How can one binder satisfy a surface that offers positive charge, negative charge and greasy side chains, much of it on loops? That was the problem at this site on methionine–tRNA ligase from candidate phyla bacteria, and the binder was a nanobody. All structures and binding outcomes here came from computation, and nothing was measured at the bench.

The target sequence was: MITIEDFQKLDIRIGTIKSAERLEDSKRLLKLTVDFGDETRTILAGISKTVEDPETLVGKQSPFLFNLEPKELAGVTSEGMMLCASSDDAPVMLSPVTEVKPGSQIS

The starting nanobody was: DVQLVESGGGLVHPGGSLRLSCAASGRTSRVRIMGWFRQAPGKDREFVAAITRGGRVTYYADSVQGRFTISRDNDKNSVYLQMNSLKPEDTAVYYCAASRLFWFIDYADEWDYWGRGTQVTVSS

Modelled complex:
Amino acid sequence: MITIEDFQKLDIRIGTIKSAERLEDSKRLLKLTVDFGDETRTILAGISKTVEDPETLVGKQSPFLFNLEPKELAGVTSEGMMLCASSDDAPVMLSPVTEVKPGSQIS
Amino acid sequence: DVQLVESGGGLVHPGGSLRLSCAASGRTSRVRIMGWFRQAPGKDREFVAAITRGGRVTYYADSVQGRFTISRDNDKNSVYLQMNSLKPEDTAVYYCAASRLFWFIDYADEWDYWGRGTQVTVSS
Repeated sequence: MITIEDFQKLDIRIGTIKSAERLEDSKRLLKLTVDFGDETRTILAGISKTVEDPETLVGKQSPFLFNLEPKELAGVTSEGMMLCASSDDAPVMLSPVTEVKPGSQIS
Repeated sequence: DVQLVESGGGLVHPGGSLRLSCAASGRTSRVRIMGWFRQAPGKDREFVAAITRGGRVTYYADSVQGRFTISRDNDKNSVYLQMNSLKPEDTAVYYCAASRLFWFIDYADEWDYWGRGTQVTVSS
């Protein structure tokens, strides 16, 4: 069991994907440039094997954990985490039903 | 919680083959991915291979691609690593690992559960 105070520690925001590319050094990660309104961030997402054409992600919105400790992976600093539904074989992207402003808070 | 027990390590000549097994027990319902890391003396643990719970998606380090095959048997709650064409540089302690998350699988500190390891030695 967690409390509402525990949940309130998370800063989860909707970001709009501006670019997506595969990394030469990793067949598992996509490098996303994500627009959060007042800033843009680079975020690595472990969905490369389930996305046939990364360009199809451009313009789509997804929830991101915004206050995750930055990590350097495959020579790139990742500043957040894309939130996905877990399946037995793949993470599945989530999107708002109706488009929102980039950076919109999730609560 | 989740316990992982490796077996199948040993001594083998270069070019030989070996099959590692990892049996998982305990609260495995939230485990989404299982895999193998290895650690040679004086080096950090490095990713070797992983397989999703559904068994349809696999990941391999470039150094083992084409030589190692990961598989799983959900009835036995077990994961296997078939290692072919073994080289001296494959010598290491091999660790089974499991995680509740799919991402950052190349990094050992992102995995939730670990076995005790099994030694693989490839030597003339």

Numbering runs sequentially along each chain, without an antibody scheme. The target presented basic K27, R28, K49 and K71, acidic D88 and D89, and hydrophobic L29, L73 and M81. Each trial mutated the working design, the best nanobody so far, and was compared with it.

## Trial 1

Following T to R at position 52 in CDR2 and Y to F at 107 in CDR3, predicted binding was reduced. T52 had hydrogen-bonded to target D89, and Y107 to the backbone of target A74. The variant could not be placed reliably, leaving the cause open, and was dropped.

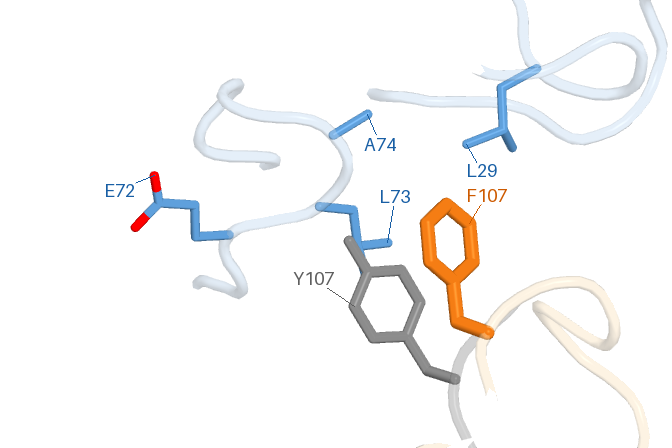
Y to F at 107 near target L73 and A74, with the old side chain gray, the new orange and target residues blue. Dashes in these pictures mark polar contacts in a single prediction; only those that persist from model to model count as bonds in the text.

## Trial 2

The predicted effect of G to F at position 54 and V to I at 57, both in CDR2, was neutral. F54 lost glycine's backbone bond to target D88 but packed against D89, which I57 only grazed. Perhaps gains offset losses; neither mutation was kept.

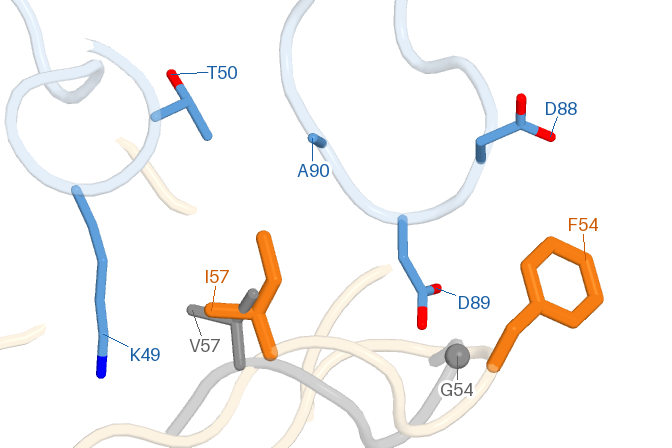
G to F at 54 and V to I at 57 near target K49, D88 and D89.

## Trial 3

Under G to N at position 55 in CDR2 and D to T at 106 in CDR3, modelled affinity moved downward. G55 had bonded through its backbone to target D89, and D106 had paired with target R28. Losing that charge may have mattered, but the rejected variant's placement was uncertain.

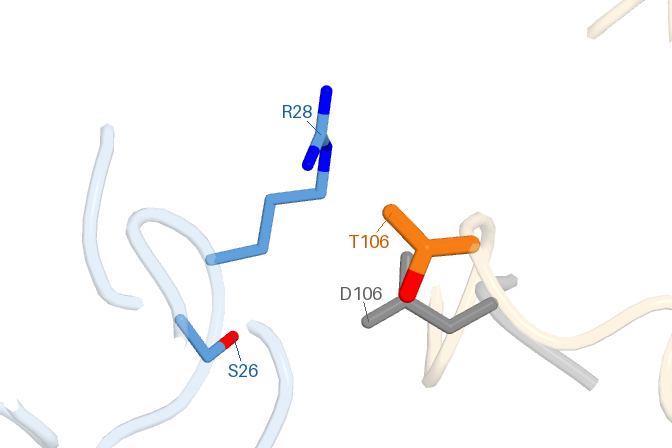
D to T at 106 near target S26 and R28.

## Trial 4

Predicted affinity for the variant with F to Y at position 104 and Y to H at 107, both in CDR3, stayed about the same. Both original rings had rested on target L73. With no trustworthy model of the complex, tolerance of more polar rings remained doubtful, and the working design stood.

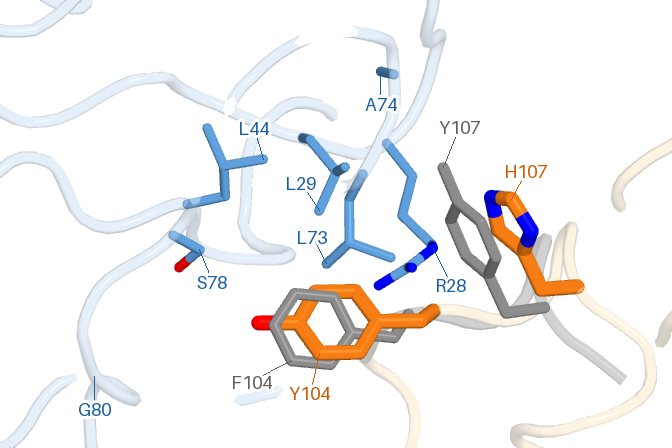
F to Y at 104 and Y to H at 107 near target L29, L73 and A74.

## Trial 5

Following T to N at position 52, G to K at 55 and Y to D at 107, computed binding was reduced. This altered two partners of target D89 and put a charge where a ring had met target L73, plausibly a poor exchange. No dependable structure emerged, and the set was discarded.

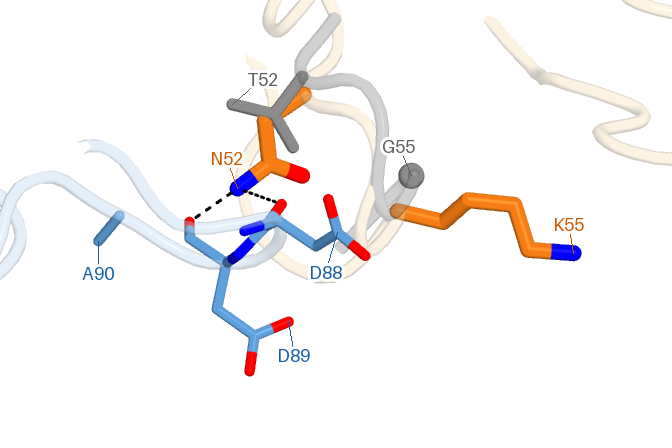
T to N at 52 and G to K at 55 near target D88 and D89.

## Trial 6

The predicted effect of R to S at position 53 in CDR2, D to N at 106 and Y to M at 107 was detrimental. The originals had touched target D88, R28 and L73, respectively. Two charges and a ring went together, and an uncertain pose could not separate their effects. None was retained.

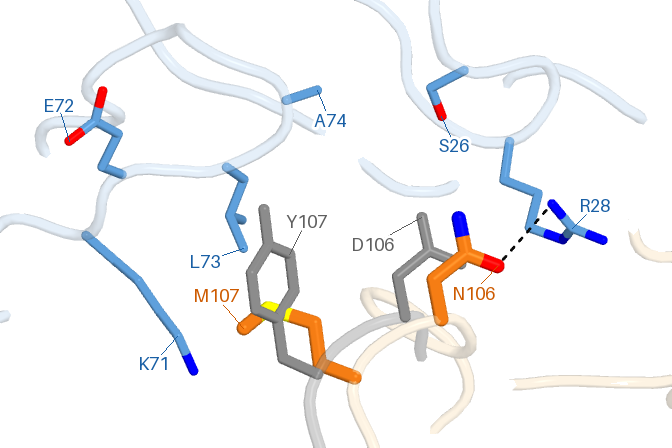
D to N at 106 and Y to M at 107 near target R28 and L73.

## Trial 7

Under Y to D at position 59 in CDR2, with L to F at 101 and F to W at 102 in CDR3, predicted affinity moved upward. Y59 had merely packed against target R28 and K49; D59 formed salt bridges with both, although D106 lost its own to R28. W102 covered the same target stretch as before, between S86 and P91, and position 101 still made no steady contact. Charge pairing was a plausible explanation, and all three entered the working design.

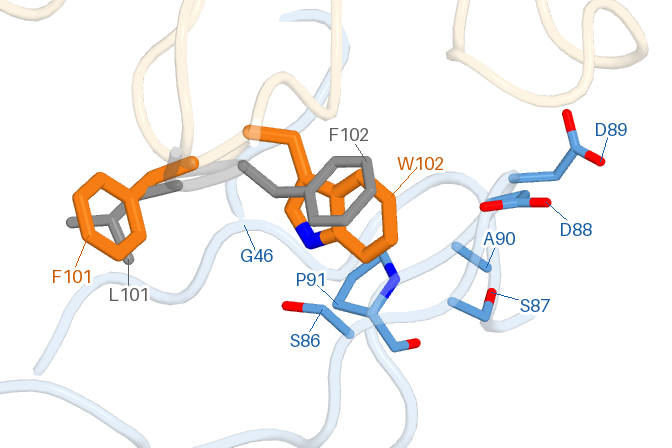
L to F at 101 and F to W at 102 near target S86, A90 and P91.

## Trial 8

Predicted affinity for the variant with G to S at position 54, W to F at 102 and D to E at 106 stayed level. E106 reached target R28 for a salt bridge, while F102 lost target S87 and CDR2 gave up backbone bonds to target D88 and D89. These may have cancelled, and nothing was adopted.

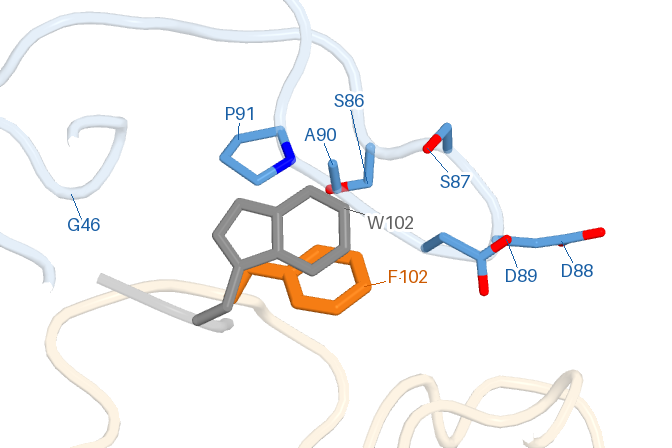
W to F at 102 near target S86, S87 and P91.

## Trial 9

Following R to M at position 56 in CDR2 and I to L at 105 in CDR3, modelled binding was essentially unaltered. M56 lost the salt bridge to target D89 but kept the backbone bond and packing, suggesting the charge was dispensable. L105 lay against target R28, as isoleucine had. Neither was carried forward.

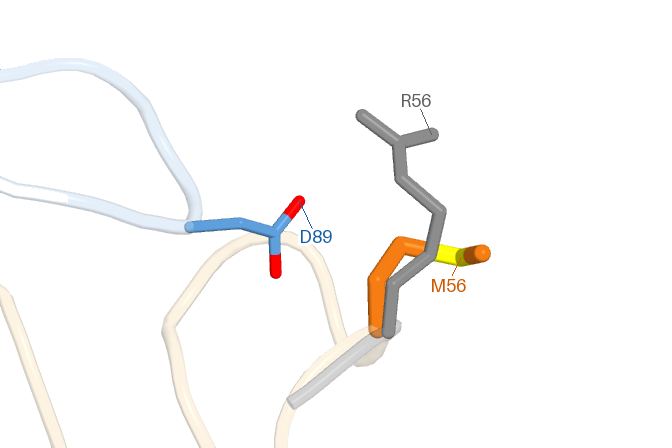
R to M at 56 beside target D89.

## Trial 10

The predicted effect of G to F at position 54, R to P at 56 and D to S at 59 was strongly detrimental. Proline lacks a backbone NH to offer target D89, and serine cannot replace the salt bridges to target R28 and K49. Either could have hurt, though the discarded variant had no reliable pose.

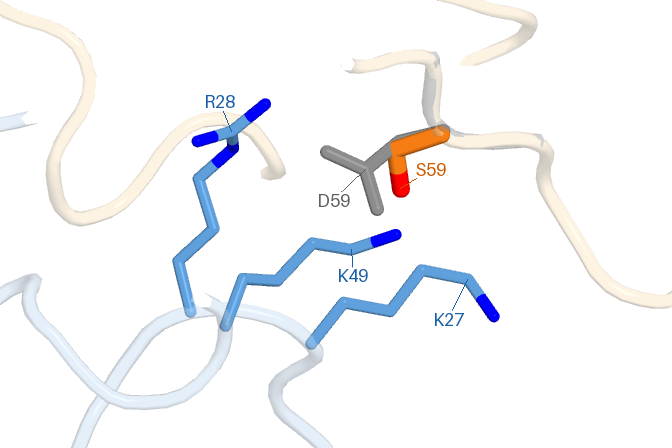
D to S at 59, laid onto the earlier design's pose, near target K27, R28 and K49.

## Trial 11

Under R to L at position 32 in CDR1 and W to Q at 103 in CDR3, computed affinity moved upward. L32 kept arginine's contact with target S86. Q103 still packed on target M81, and its polar amide may have helped through a new hydrogen bond to the target's M82 backbone. D106 also regained its bridge to target R28. Both mutations joined the working design.

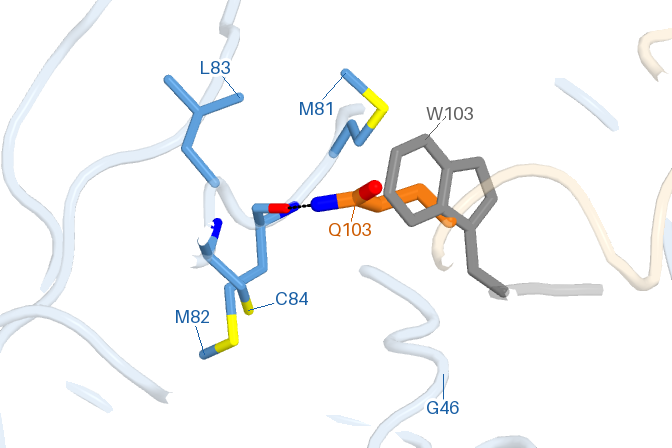
W to Q at 103 near target M81 and M82.

## Trial 12

Predicted affinity for the variant with I to L at position 105, D to E at 106 and Y to R at 107 barely changed. L105 stayed on target R28, while E106 traded the R28 salt bridge for a hydrogen bond to target S26. R107 retained target L73, probably through its long aliphatic stem, and bonded to the target's E72 backbone. The working design stood.

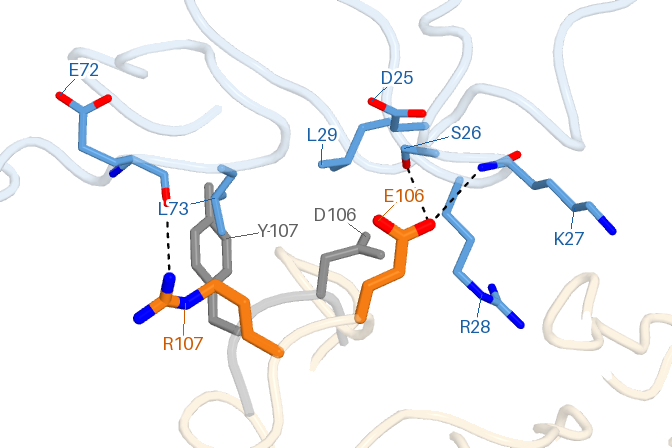
D to E at 106 and Y to R at 107 near target S26, E72 and L73.

## Trial 13

Following G to H at position 54 and I to Y at 105, predicted binding was reduced. H54 replaced glycine's backbone-to-backbone bond with another hydrogen bond to target D88. Y105 still touched target R28, while Q103 slipped off target M81. The contacts did not clearly explain the decline, and both were dropped.

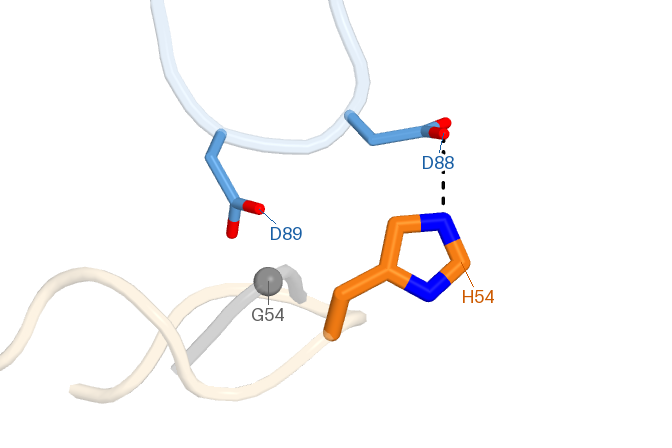
G to H at 54 beside target D88 and D89.

## Trial 14

The predicted effect of V to E at position 57, D to E at 106 and Y to F at 107 was favorable. E57 only brushed the target, where valine had packed on D89. E106 exchanged target R28 for hydrogen bonds to S26 and the K27 backbone. F107 left target K71 and settled against L29, L73 and A74, a seemingly good match for a nonpolar ring. All three were kept, with none individually credited.

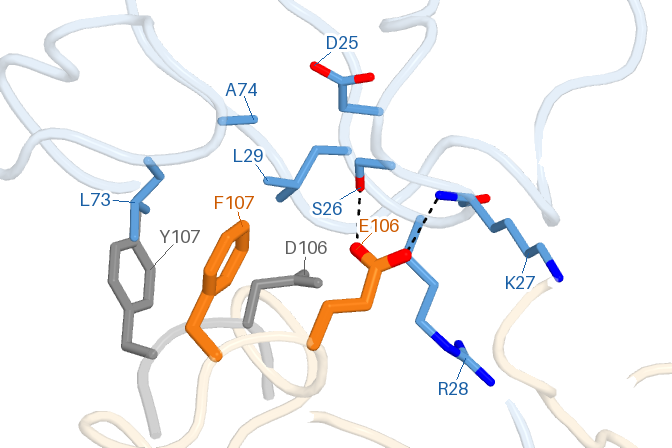
D to E at 106 and Y to F at 107 near target S26, L29 and L73.

## Trial 15

Under L to Y at position 32, T to A at 58 in CDR2 and D to G at 59, modelled affinity moved sharply downward. Y32 added contact with target S87, and A58 preserved the backbone bond to target K49. G59, however, lost both salt bridges, and framework D62 lost its bridge to target K27. That lost charge pairing was the likeliest cause, and the set was rejected.

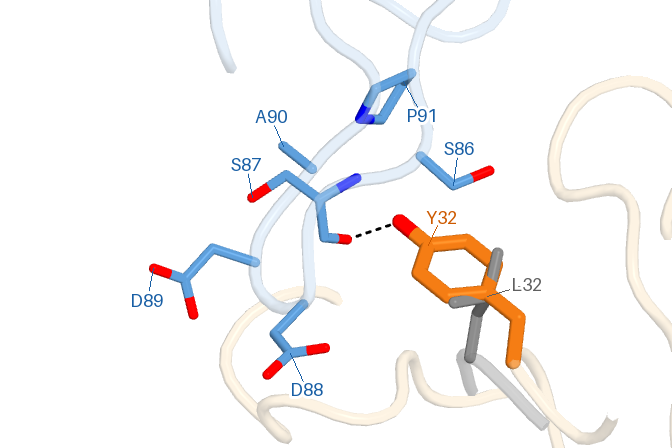
L to Y at 32 near target S86 and S87.

## Trial 16

Predicted affinity for the variant with D to Y at position 59 and W to F at 102 went down. Y59 touched target R28 and K49 without pairing charges, and F102 lost tryptophan's hydrogen bond to target S86. Since F102 had been tolerated in trial 8, suspicion fell mainly on position 59. Neither reversion was kept.

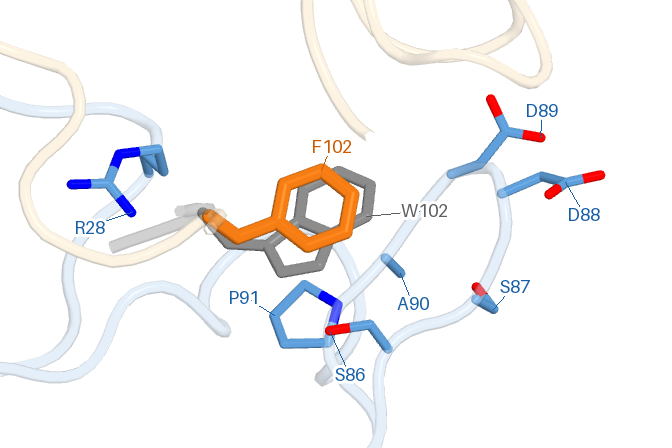
W to F at 102 near target R28, S86 and P91.

## Trial 17

Following I to L at position 33 in CDR1 and W to L at 111 in CDR3, predicted binding was greatly enhanced. Neither original residue had steadily touched the target. L33 now packed on target R28, while L111 made no lasting contact. One new contact hardly explained so large a gain; the loops may have settled differently. Both entered the working design.

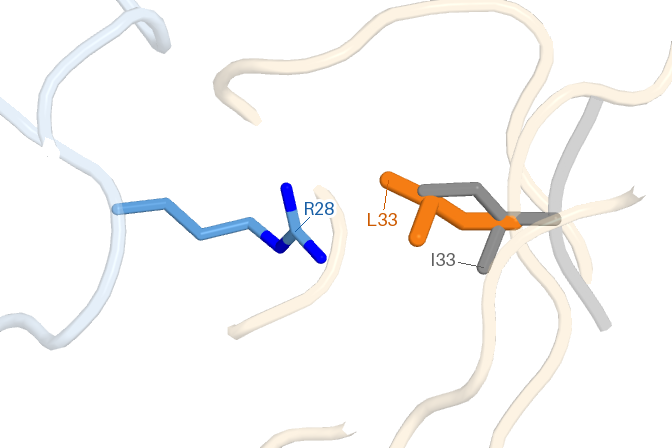
I to L at 33 beside target R28.

## Trial 18

The predicted effect of G to D at position 54 and D to Y at 59 was severely detrimental. This put an acid where glycine had met acidic target D88 and D89, and removed the acid serving target R28 and K49. Both looked electrostatically unfavorable, but no credible pose supported that inference. Both were discarded.

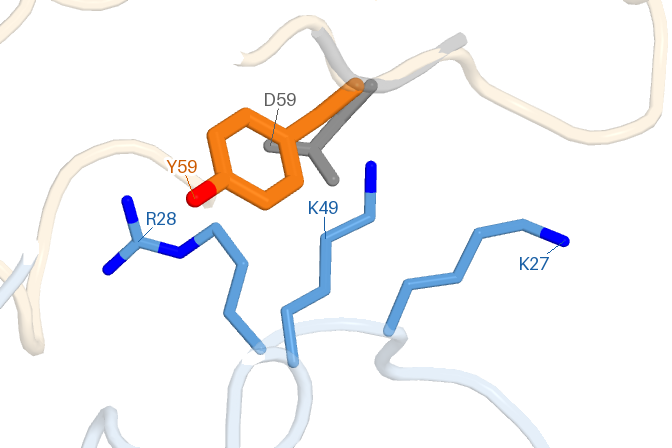
D to Y at 59 near target K27, R28 and K49.

## What the target asked for

The best design came from trial 17 and carried the mutations of trials 7, 11, 14 and 17. Its interface was confidently modelled, and its predicted binding far exceeded that of the start.

Its sequence was: DVQLVESGGGLVHPGGSLRLSCAASGRTSRVLLMGWFRQAPGKDREFVAAITRGGRETDYADSVQGRFTISRDNDKNSVYLQMNSLKPEDTAVYYCAASRFWQFIEFADELDYWGRGTQVTVSS

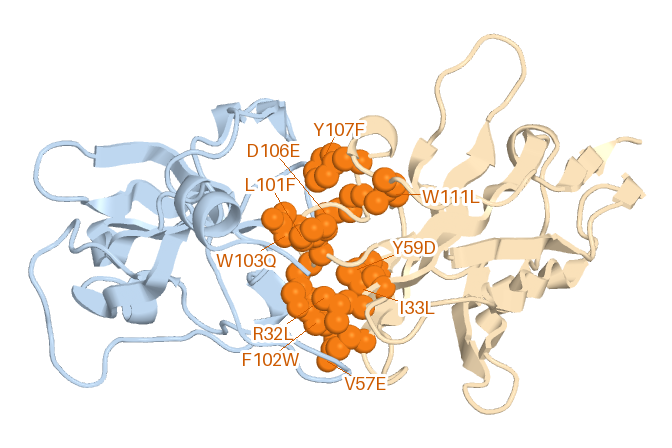
The final complex, with the target pale blue, the binder pale orange and side chains differing from the start as orange spheres.

The predictions favored acids facing the target's basic residues: D59 for R28 and K49, D62 for K27, and E110 for K71. Every variant that removed D59 fared worse, though always alongside other mutations. Binder positions 52 to 56 held target D88 and D89 largely through backbone hydrogen bonds, with glycines retained at 54 and 55.

Elsewhere, the favored binder had aromatics at 104 and 107 against target L73, a large ring at 102 over the target's S86 to P91 loop, and F101 and Q103 on target M81. E106 supplied hydrogen bonds around target S26. Leucines at 33 and 111 brought the largest predicted gain, as a pair.

With less certainty, the predictions argued against an acid at 54 or 107, proline at 56 and an uncharged residue at 106, each seen only in combinations that fared worse.